Nanobody substitutions against a transposase IS200-like domain

The target was the transposase IS200-like domain-containing protein from Cytophaga hutchinsonii.

Target sequence: MIFLPGEFYHVYNRGNNKQLIFLENDNYIYFLQKMKKEIAAIADIAAYCLMPNHYHIILYVREDTDENKSKILSRKLGTLQSSYAQGMNKRYGTVDLYFNKK

Starting nanobody (VHH), numbered sequentially rather than by an antibody scheme: DVQLVESGGGLVQAGGSLRLSCAASGFTIRDYAMYWGRQAPGKGREWVSGIFPYGGSTAYASSVKGRFTISRDNAKNTLYLQMNNLKPEDTALYYCVKISGLPFGDSYYGVGEAYWGQGTQVTVSS

Modelled complex:
């Protein structure tokens, strides 16, 4: 995915097979912490909406973003989802959470 | 063809109100994430408020929360922004924005790119 500088993007997904992404309040906080860690260094998070089975994030791609930073942002969005899912599976043991892919 | 036509901007004194409209054609507004963005003179674009598909969950930038209300009329295929208690710092060109991507459903996933309208000017005098 190529992100153009100075543009807004809507990042959205949900759990595979409509499964819940968030089971309790601490899960929302965990996702937000991951989002800040992975994304805030390279893009501005303008807004988000976290629902039990899906999420929406509005990103502003900074004006100094080149092709390399755009590729890093794309990778970081993948890391956000994979690291959140791994943490949830570790915490709950029997939860096989993963997000829908492209 | 996708078309977004904003209207309702104008000059208003601080504390006043305006209602912006965005007439959409070429797609069904209910099926997509829609939002309002703005750009003040000499500044970058700013996300203002959004409404998400189907369930109609809304979100607001902290600078406008409690003063602005986003809504839509699916029968008229029109997006609205009610702006109350306007401040000089709200002065900007306001854009209606459609997010590309699949309609919400079993295949709803990924990253949507923004499609911007031409904008409507809001000027708030002190």
């Amino acid at each position: 995915m190529i992100f153009l500088p100075g543009e807004f993007y809507h990042v959205y997904n949900r759990g595979n097979n409509k499964q819940l992404i968030f089971l309790e309040n601490d899960n929302y906080i965990y996702f937000l912490q991951k989002m800040k860690k992975e994304i805030a260094a390279i893009a501005d998070i303008a807004a988000y909406c976290l629902m039990p089975n899906h999420y929406h994030i509005i990103l502003y791609v900074r004006e100094d973003t080149d092709e390399n930073k755009s590729k890093i942002l794309s990778r970081k969005l993948g890391t956000l989802q994979s690291s959140y899912a791994q943490g949830m599976n570790k915490r709950y043991g029997t939860v096989d959470l993963y997000f829908n892919k492209k | 063809d996708v078309q977004l036509v904003e209207s309702g901007g104008g000059l208003v004194q601080a504390g006043g109100s305006l209602r912006l409209s965005c007439a959409a054609s070429g797609f069904t507004i209910r099926d997509y994430a829609m939002y309002w963005g703005r750009q003040a003179p000499g500044k970058g674009r700013e996300w203002v408020s959004g409404i998400f598909p189907y369930g109609g969950s809304t979100a607001y930038a902290s600078s406008v929360k409690g003063r602005f209300t986003i809504s839509r009329d699916n029968a008229k295929n029109t997006l609205y922004l009610q702006m109350n208690n306007l401040k000089p710092e709200d002065t900007a060109l306001y854009y209606c924005v459609k997010i590309s991507g699949l309609p919400f459903g079993d295949s709803y996933y990924g990253v949507g790119e923004a499609y911007w309208g031409q904008g409507t000017q809001v000027t708030v005098s002190s």

All structures and binding effects described here were predicted by computation, and none is an experimental finding.

Trial 1. Think of F104A, in CDR3, as a neutral substitution for predicted binding. The binder's Phe104 had rested against target His54, whereas alanine made no lasting contact with the target. Giving up a whole aromatic ring at no apparent cost suggested that this contact contributed little. The starting design remained the baseline.

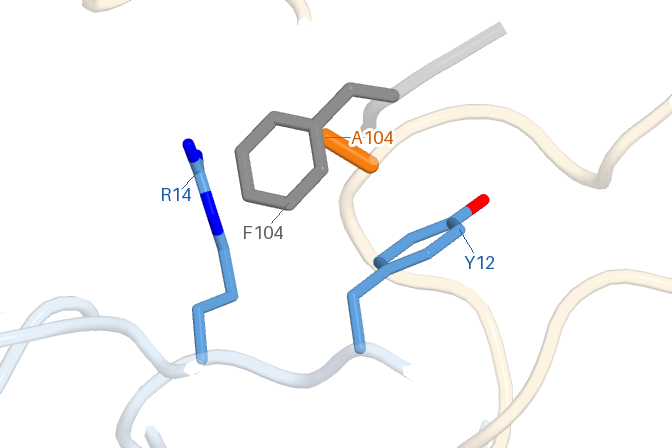
F104A near target Tyr12 and Arg14, with the old side chain in gray, the new one in orange and target residues in blue. Here and below, any dashes link polar atoms that lie close in one sampled model; some don't hold up in repeat predictions, and the text doesn't count them.

Trial 2. Here I99E, in CDR3, raised predicted binding. Isoleucine had only packed against target His10, while glutamate kept that packing and added a hydrogen bond. The binder's Tyr35 also gained a hydrogen bond to His10, although its Leu102 lost a backbone hydrogen bond to target Tyr12. A histidine ring can both donate and accept hydrogen bonds, so polar partners probably suited it better than hydrocarbon alone. I99E entered the baseline.

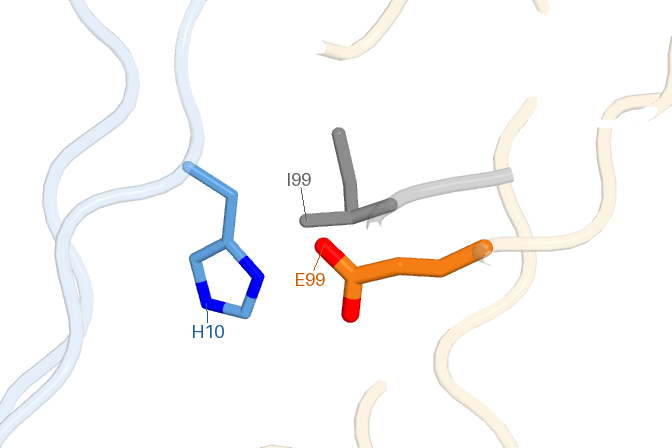
I99E beside target His10.

Trial 3. What happened to predicted binding with F104I, S107R and Y108E, all in CDR3, was that it fell sharply. In the baseline, the binder's Phe104 now lay against target Tyr12, Ser107 formed a main-chain hydrogen bond with that same residue, and Tyr108 packed against target Met1, Val11 and Leu77. The variant could not be placed reliably on the target. Putting a carboxylate on a hydrophobic patch was a plausible cause, but the three effects could not be separated. None was kept.

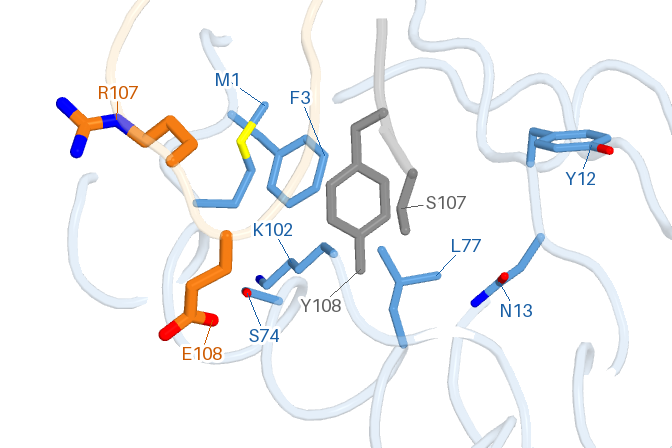
Y108E and S107R overlaid on the baseline pose, near target Met1, Tyr12 and Leu77.

Trial 4. Predicted engagement of the target by the variant with F52Q in CDR2 and P103N in CDR3 waned greatly. The binder's Phe52 had lain against target His10 and His56, while Pro103 only grazed target Tyr12. No dependable binding geometry emerged for the variant. Glutamine lacks phenylalanine's flat nonpolar face, and asparagine lacks proline's backbone restraint, so either change could have contributed. The baseline stood.

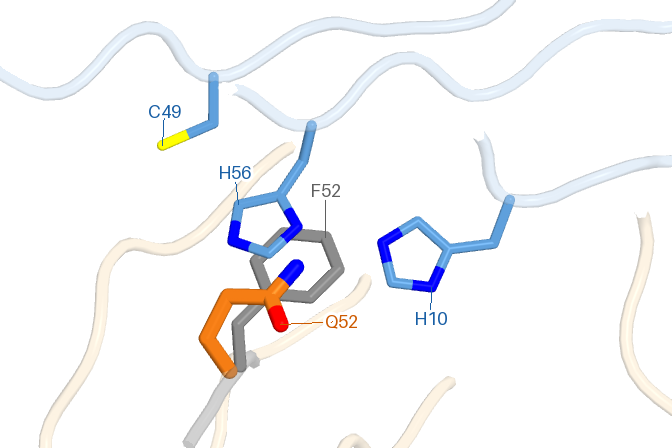
F52Q overlaid on the baseline pose, near target His10, Cys49 and His56.

Trial 5. Think of Y108M, in CDR3, as a large downgrade to predicted binding. The tyrosine's packing against target Met1, Val11 and Leu77 gave way to a complex too uncertain to interpret. Because methionine is also hydrophobic, this single substitution implied that the site needed something more specific, perhaps a rigid ring or a hydroxyl. The binder kept Tyr108.

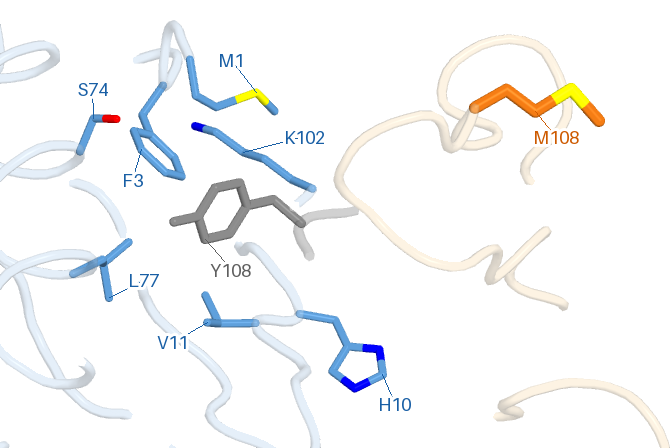
Y108M overlaid on the baseline pose, near target Met1, Val11 and Leu77.

Trial 6. Here Y35R in CDR1 and Y108L in CDR3 together lowered predicted binding steeply. The two tyrosines had supplied a hydrogen bond to target His10 and packing against target Met1, Val11 and Leu77, respectively, and without them the docking was unresolved. Leucine may have shared methionine's shortcomings, and the long, charged arginine may have fitted poorly beside the histidine, but neither was tested alone. Both were discarded.

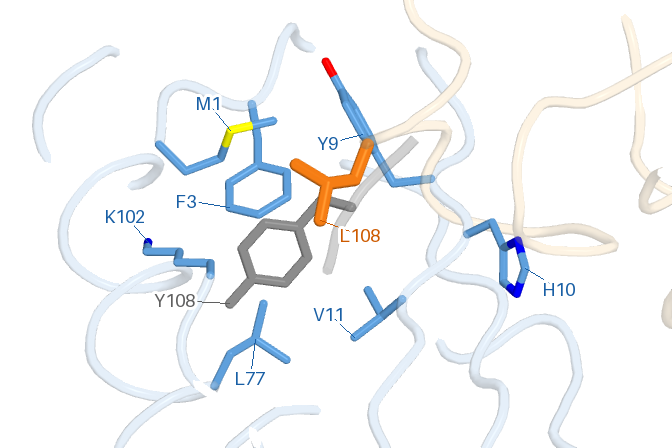
Y108L overlaid on the baseline pose, near target Met1, Val11 and Leu77.

Trial 7. What happened to predicted binding with S107G, in CDR3, was that it stayed about level. Serine's main-chain hydrogen bond with target Tyr12 disappeared, and glycine merely brushed target Tyr12 and Lys102. Elsewhere, the binder's Phe52 picked up packing against target Ile58. That gain may have offset the loss, or the hydrogen bond may have mattered little. The baseline retained serine.

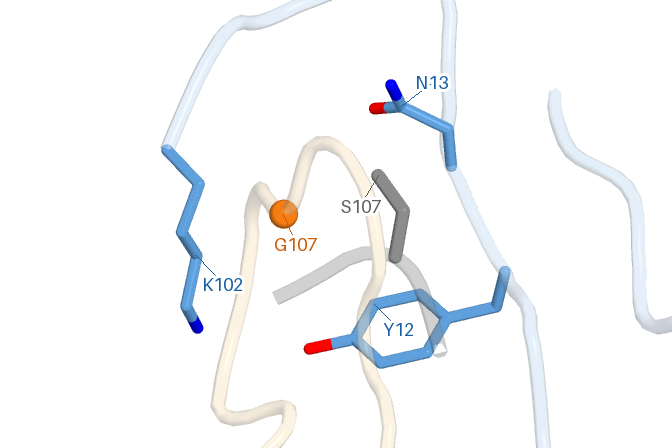
S107G near target Tyr12, Asn13 and Lys102.

Trial 8. Predicted engagement of the target by the F52Y variant dropped markedly. This CDR2 phenylalanine had packed against target His10 and His56, and with tyrosine the binder's position became uncertain. The only chemical difference was a hydroxyl at the tip of the ring, which may have lacked room or a hydrogen-bond partner. Together with trial 4, this pointed to a preference for a nonpolar ring. Phe52 stayed in the binder.

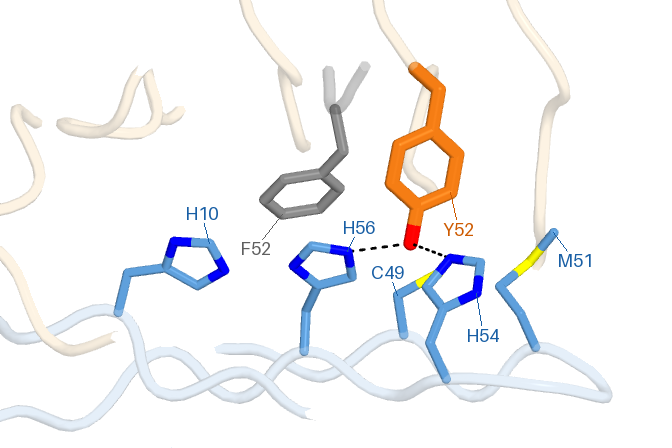
F52Y near target His10, Cys49 and His56.

Trial 9. Think of F104L, in CDR3, as a downgrade to predicted binding. Phenylalanine had rested on target Tyr12, while the leucine variant yielded no trustworthy arrangement. A simple need for the ring would not account for alanine being tolerated in trial 1, although that trial preceded I99E and involved a different contact. The contacts left this result unexplained, and the baseline was unchanged.

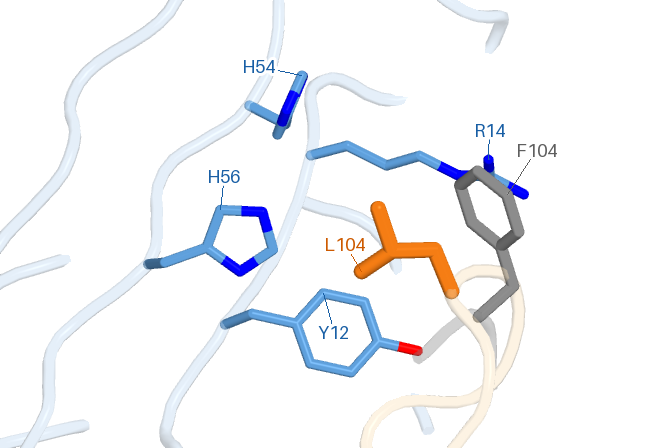
F104L near target Tyr12, Arg14, His54 and His56.

Trial 10. Here Y108W, Y109F and G112I, all in CDR3, lowered predicted binding by a wide margin. The binder's Tyr108 had covered the hydrophobic patch around target Val11, Tyr109 had paired through its backbone with target His10, and Gly112 had sat lightly against target Glu7 and Phe8. The variant had no well-defined placement. Extra bulk at 108 or 112, or the missing hydroxyl at 109, could each have been responsible. All three were dropped.

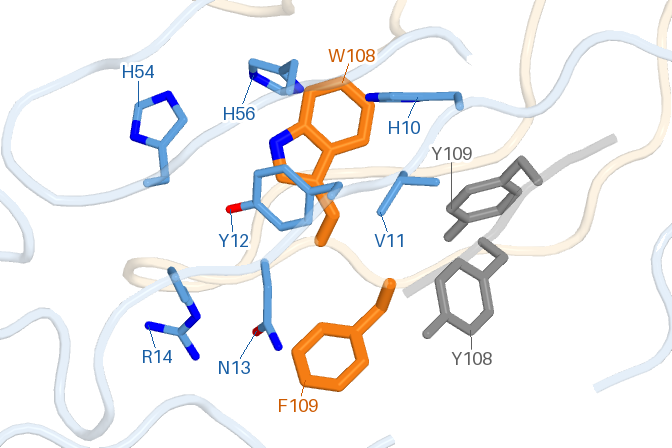
Y108W and Y109F overlaid on the baseline pose, near target His10, Val11 and Tyr12.

Trial 11. What happened to predicted binding with G110V and V111G, in CDR3, was that it rose sharply. Gly110 had only skimmed target Phe8 and Tyr9, whereas Val110 packed against target Phe3 and Tyr9. Val111 had packed against Phe8 and Tyr9 and formed a main-chain hydrogen bond with Phe8, whereas Gly111 made its main-chain bond with target His10. The binder's framework Arg45 gained packing on target Phe8 and a hydrogen bond to the backbone of target Gly6, and its Phe52 reached target Ile58. Moving the valine back one place apparently let the loop align differently along the target's strand while covering an aromatic patch. The pair joined the baseline, with neither credited separately.

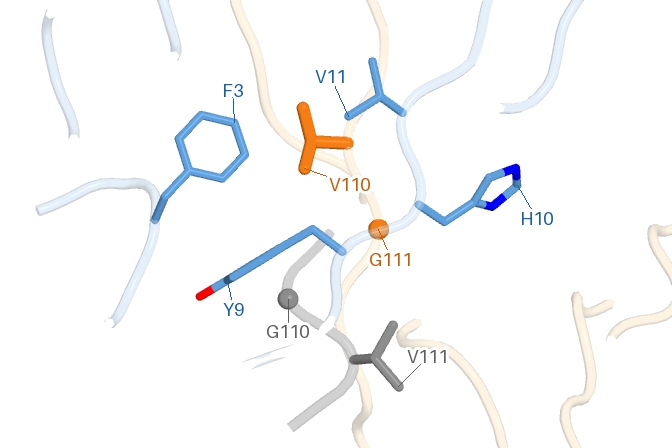
G110V and V111G beside target Phe3, Tyr9, His10 and Val11.

Trial 12. Predicted engagement of the target by the I29F variant weakened severely. Ile29, in CDR1, had made no persistent contact with the target, yet phenylalanine left the complex poorly determined. The larger ring might have disturbed the nanobody's own loop packing, but the interface contacts offered no explanation. Isoleucine was retained.

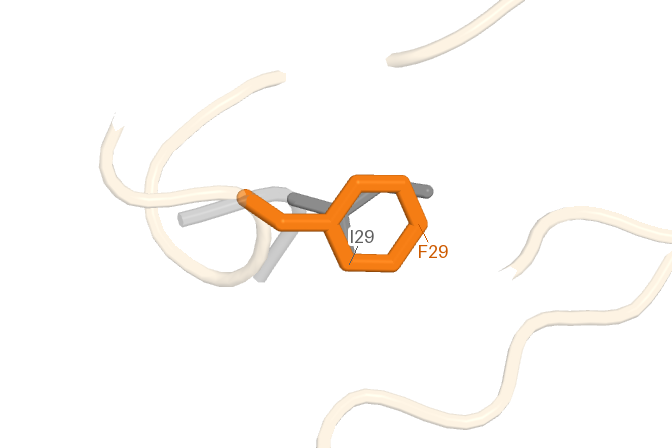
I29F overlaid on the baseline pose, with no target residue close enough to be drawn.

Trial 13. Think of Y108M, retested on the updated baseline, as a large downgrade to predicted binding. The binder's Tyr108 now packed against target Val11, Leu77 and Gly78 and hydrogen-bonded to both the side chain and backbone of target Ser74. Methionine touched Val11, Leu77 and target Gln81 but made neither hydrogen bond. The binder's Phe104 gained packing on target Phe3, Ser74 and Leu77, while its Arg45 lost the contacts with target Gly6 and Phe8, and its Tyr109 lost packing on target Asn13. As in trial 5, hydrophobicity alone seemed unable to replace tyrosine's shape and hydroxyl. The substitution was again set aside.

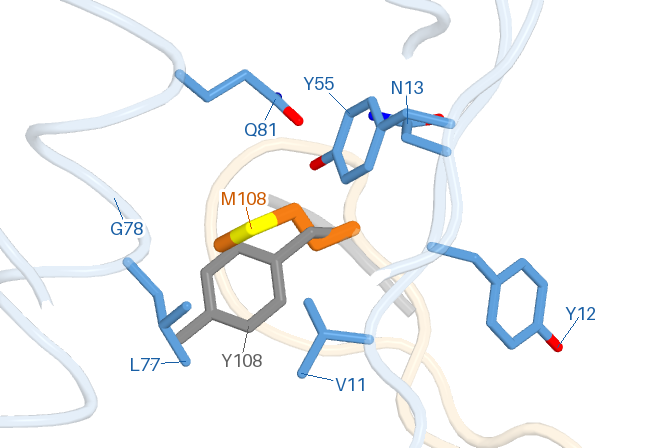
Y108M near target Val11, Leu77, Gly78 and Gln81.

Trial 14. Here P103S, Y108V and Y109V, all in CDR3, lowered predicted binding drastically. The binder's Pro103 had made a backbone hydrogen bond to target Lys102, and Tyr108 had bridged target Val11 and the helix carrying Ser74. Tyr109 had paired with the backbone of target Tyr12 and packed against Tyr12, Asn13 and Lys102. No credible docking remained. Two short valines probably could not cover the same surface as the tyrosines, though serine may also have contributed. The baseline stood.

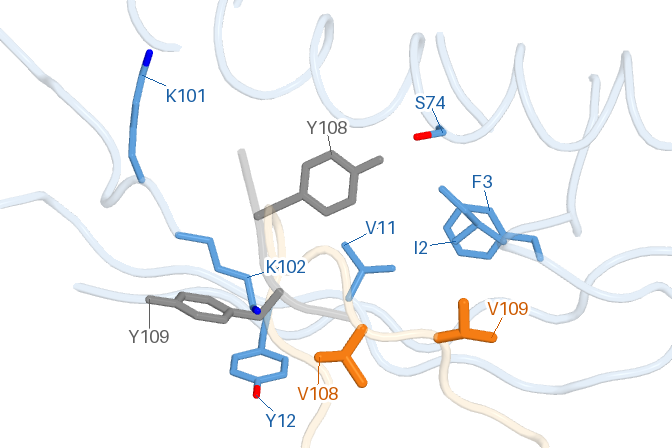
Y108V and Y109V overlaid on the baseline pose, near target Val11, Tyr12, Ser74 and Lys102.

Trial 15. What happened to predicted binding with F52Y in CDR2 and G111A in CDR3 was that it went far down. The binder's Phe52 had packed against target His10, His56 and Ile58, and Gly111 had paired with the backbone of His10. The variant's position could not be established. F52Y had already been damaging alone, so this trial could not show whether position 111 tolerated a methyl group. Neither substitution was adopted.

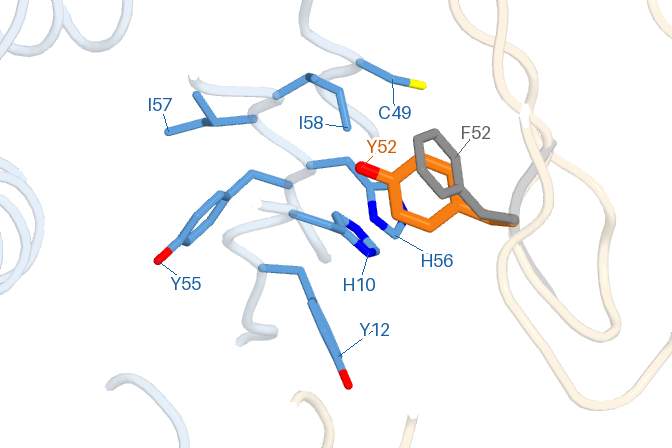
F52Y overlaid on the baseline pose, near target His10, His56 and Ile58.

Trial 16. Predicted engagement of the target by the variant with G55D in CDR2 and P103L and E113L in CDR3 intensified. The binder's Glu113 had packed against target Phe8 but sat close to the like-charged target Glu7. Leu113 removed that pairing, packed against target Phe8 and Tyr9, and formed a main-chain hydrogen bond with Phe8. Asp55 lightly touched target Met51 and His54, where glycine had made no stable contact, and Leu103 gave up proline's backbone bond to target Lys102 without replacing it. The binder's Trp116 gained packing on Phe8 as its Arg45 lost it. Relief of charge repulsion and better coverage of the aromatic residues were the likeliest explanation, although E113L was never isolated. All three were carried forward.

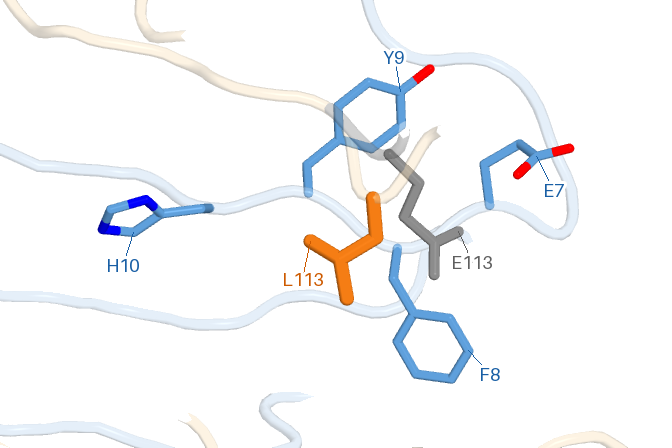
E113L beside target Glu7, Phe8, Tyr9 and His10.

The best design overall came from trial 16 and carried G55D, I99E, P103L, G110V, V111G and E113L. It was predicted to bind far better than the starting nanobody, with a confidently modelled interface.

Final sequence: DVQLVESGGGLVQAGGSLRLSCAASGFTIRDYAMYWGRQAPGKGREWVSGIFPYDGSTAYASSVKGRFTISRDNAKNTLYLQMNNLKPEDTALYYCVKESGLLFGDSYYVGGLAYWGQGTQVTVSS

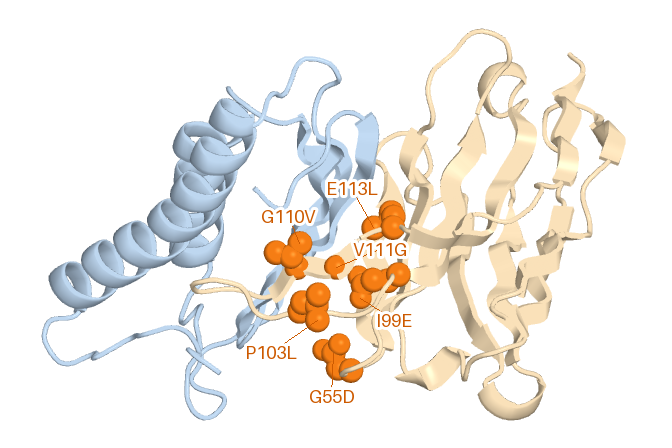
The final complex, with the target in pale blue, the binder in pale orange and side chains that differ from the start as orange spheres.

The predictions favored a binder whose CDR3 ran along the target strand from Phe8 to Tyr12, with binder Leu113, Gly111 and Tyr109 making main-chain hydrogen bonds to target Phe8, His10 and Tyr12, respectively. Nonpolar side chains at binder positions 110 and 113 suited the aromatic surface of target Phe3, Phe8 and Tyr9. Target His10 was best served by the polar groups of binder Glu99 and Tyr35, alongside the unsubstituted ring of Phe52. Position 108 favored tyrosine, which combined packing on target Val11 and Leu77 with hydrogen bonds to Ser74. The framework contributed throughout, and in the final model binder Arg45 formed a salt bridge with target Glu7, while Trp47 covered target Phe8, Ala46, Ala47 and Ile58.

The predictions argued against replacing binder Tyr108, adding a hydroxyl at position 52, and introducing phenylalanine at 29 or leucine at 104. More tentatively, they favored keeping acidic side chains away from target Glu7 and preserving binder Tyr35 and Tyr109, since the evidence for those choices came only from combined substitutions.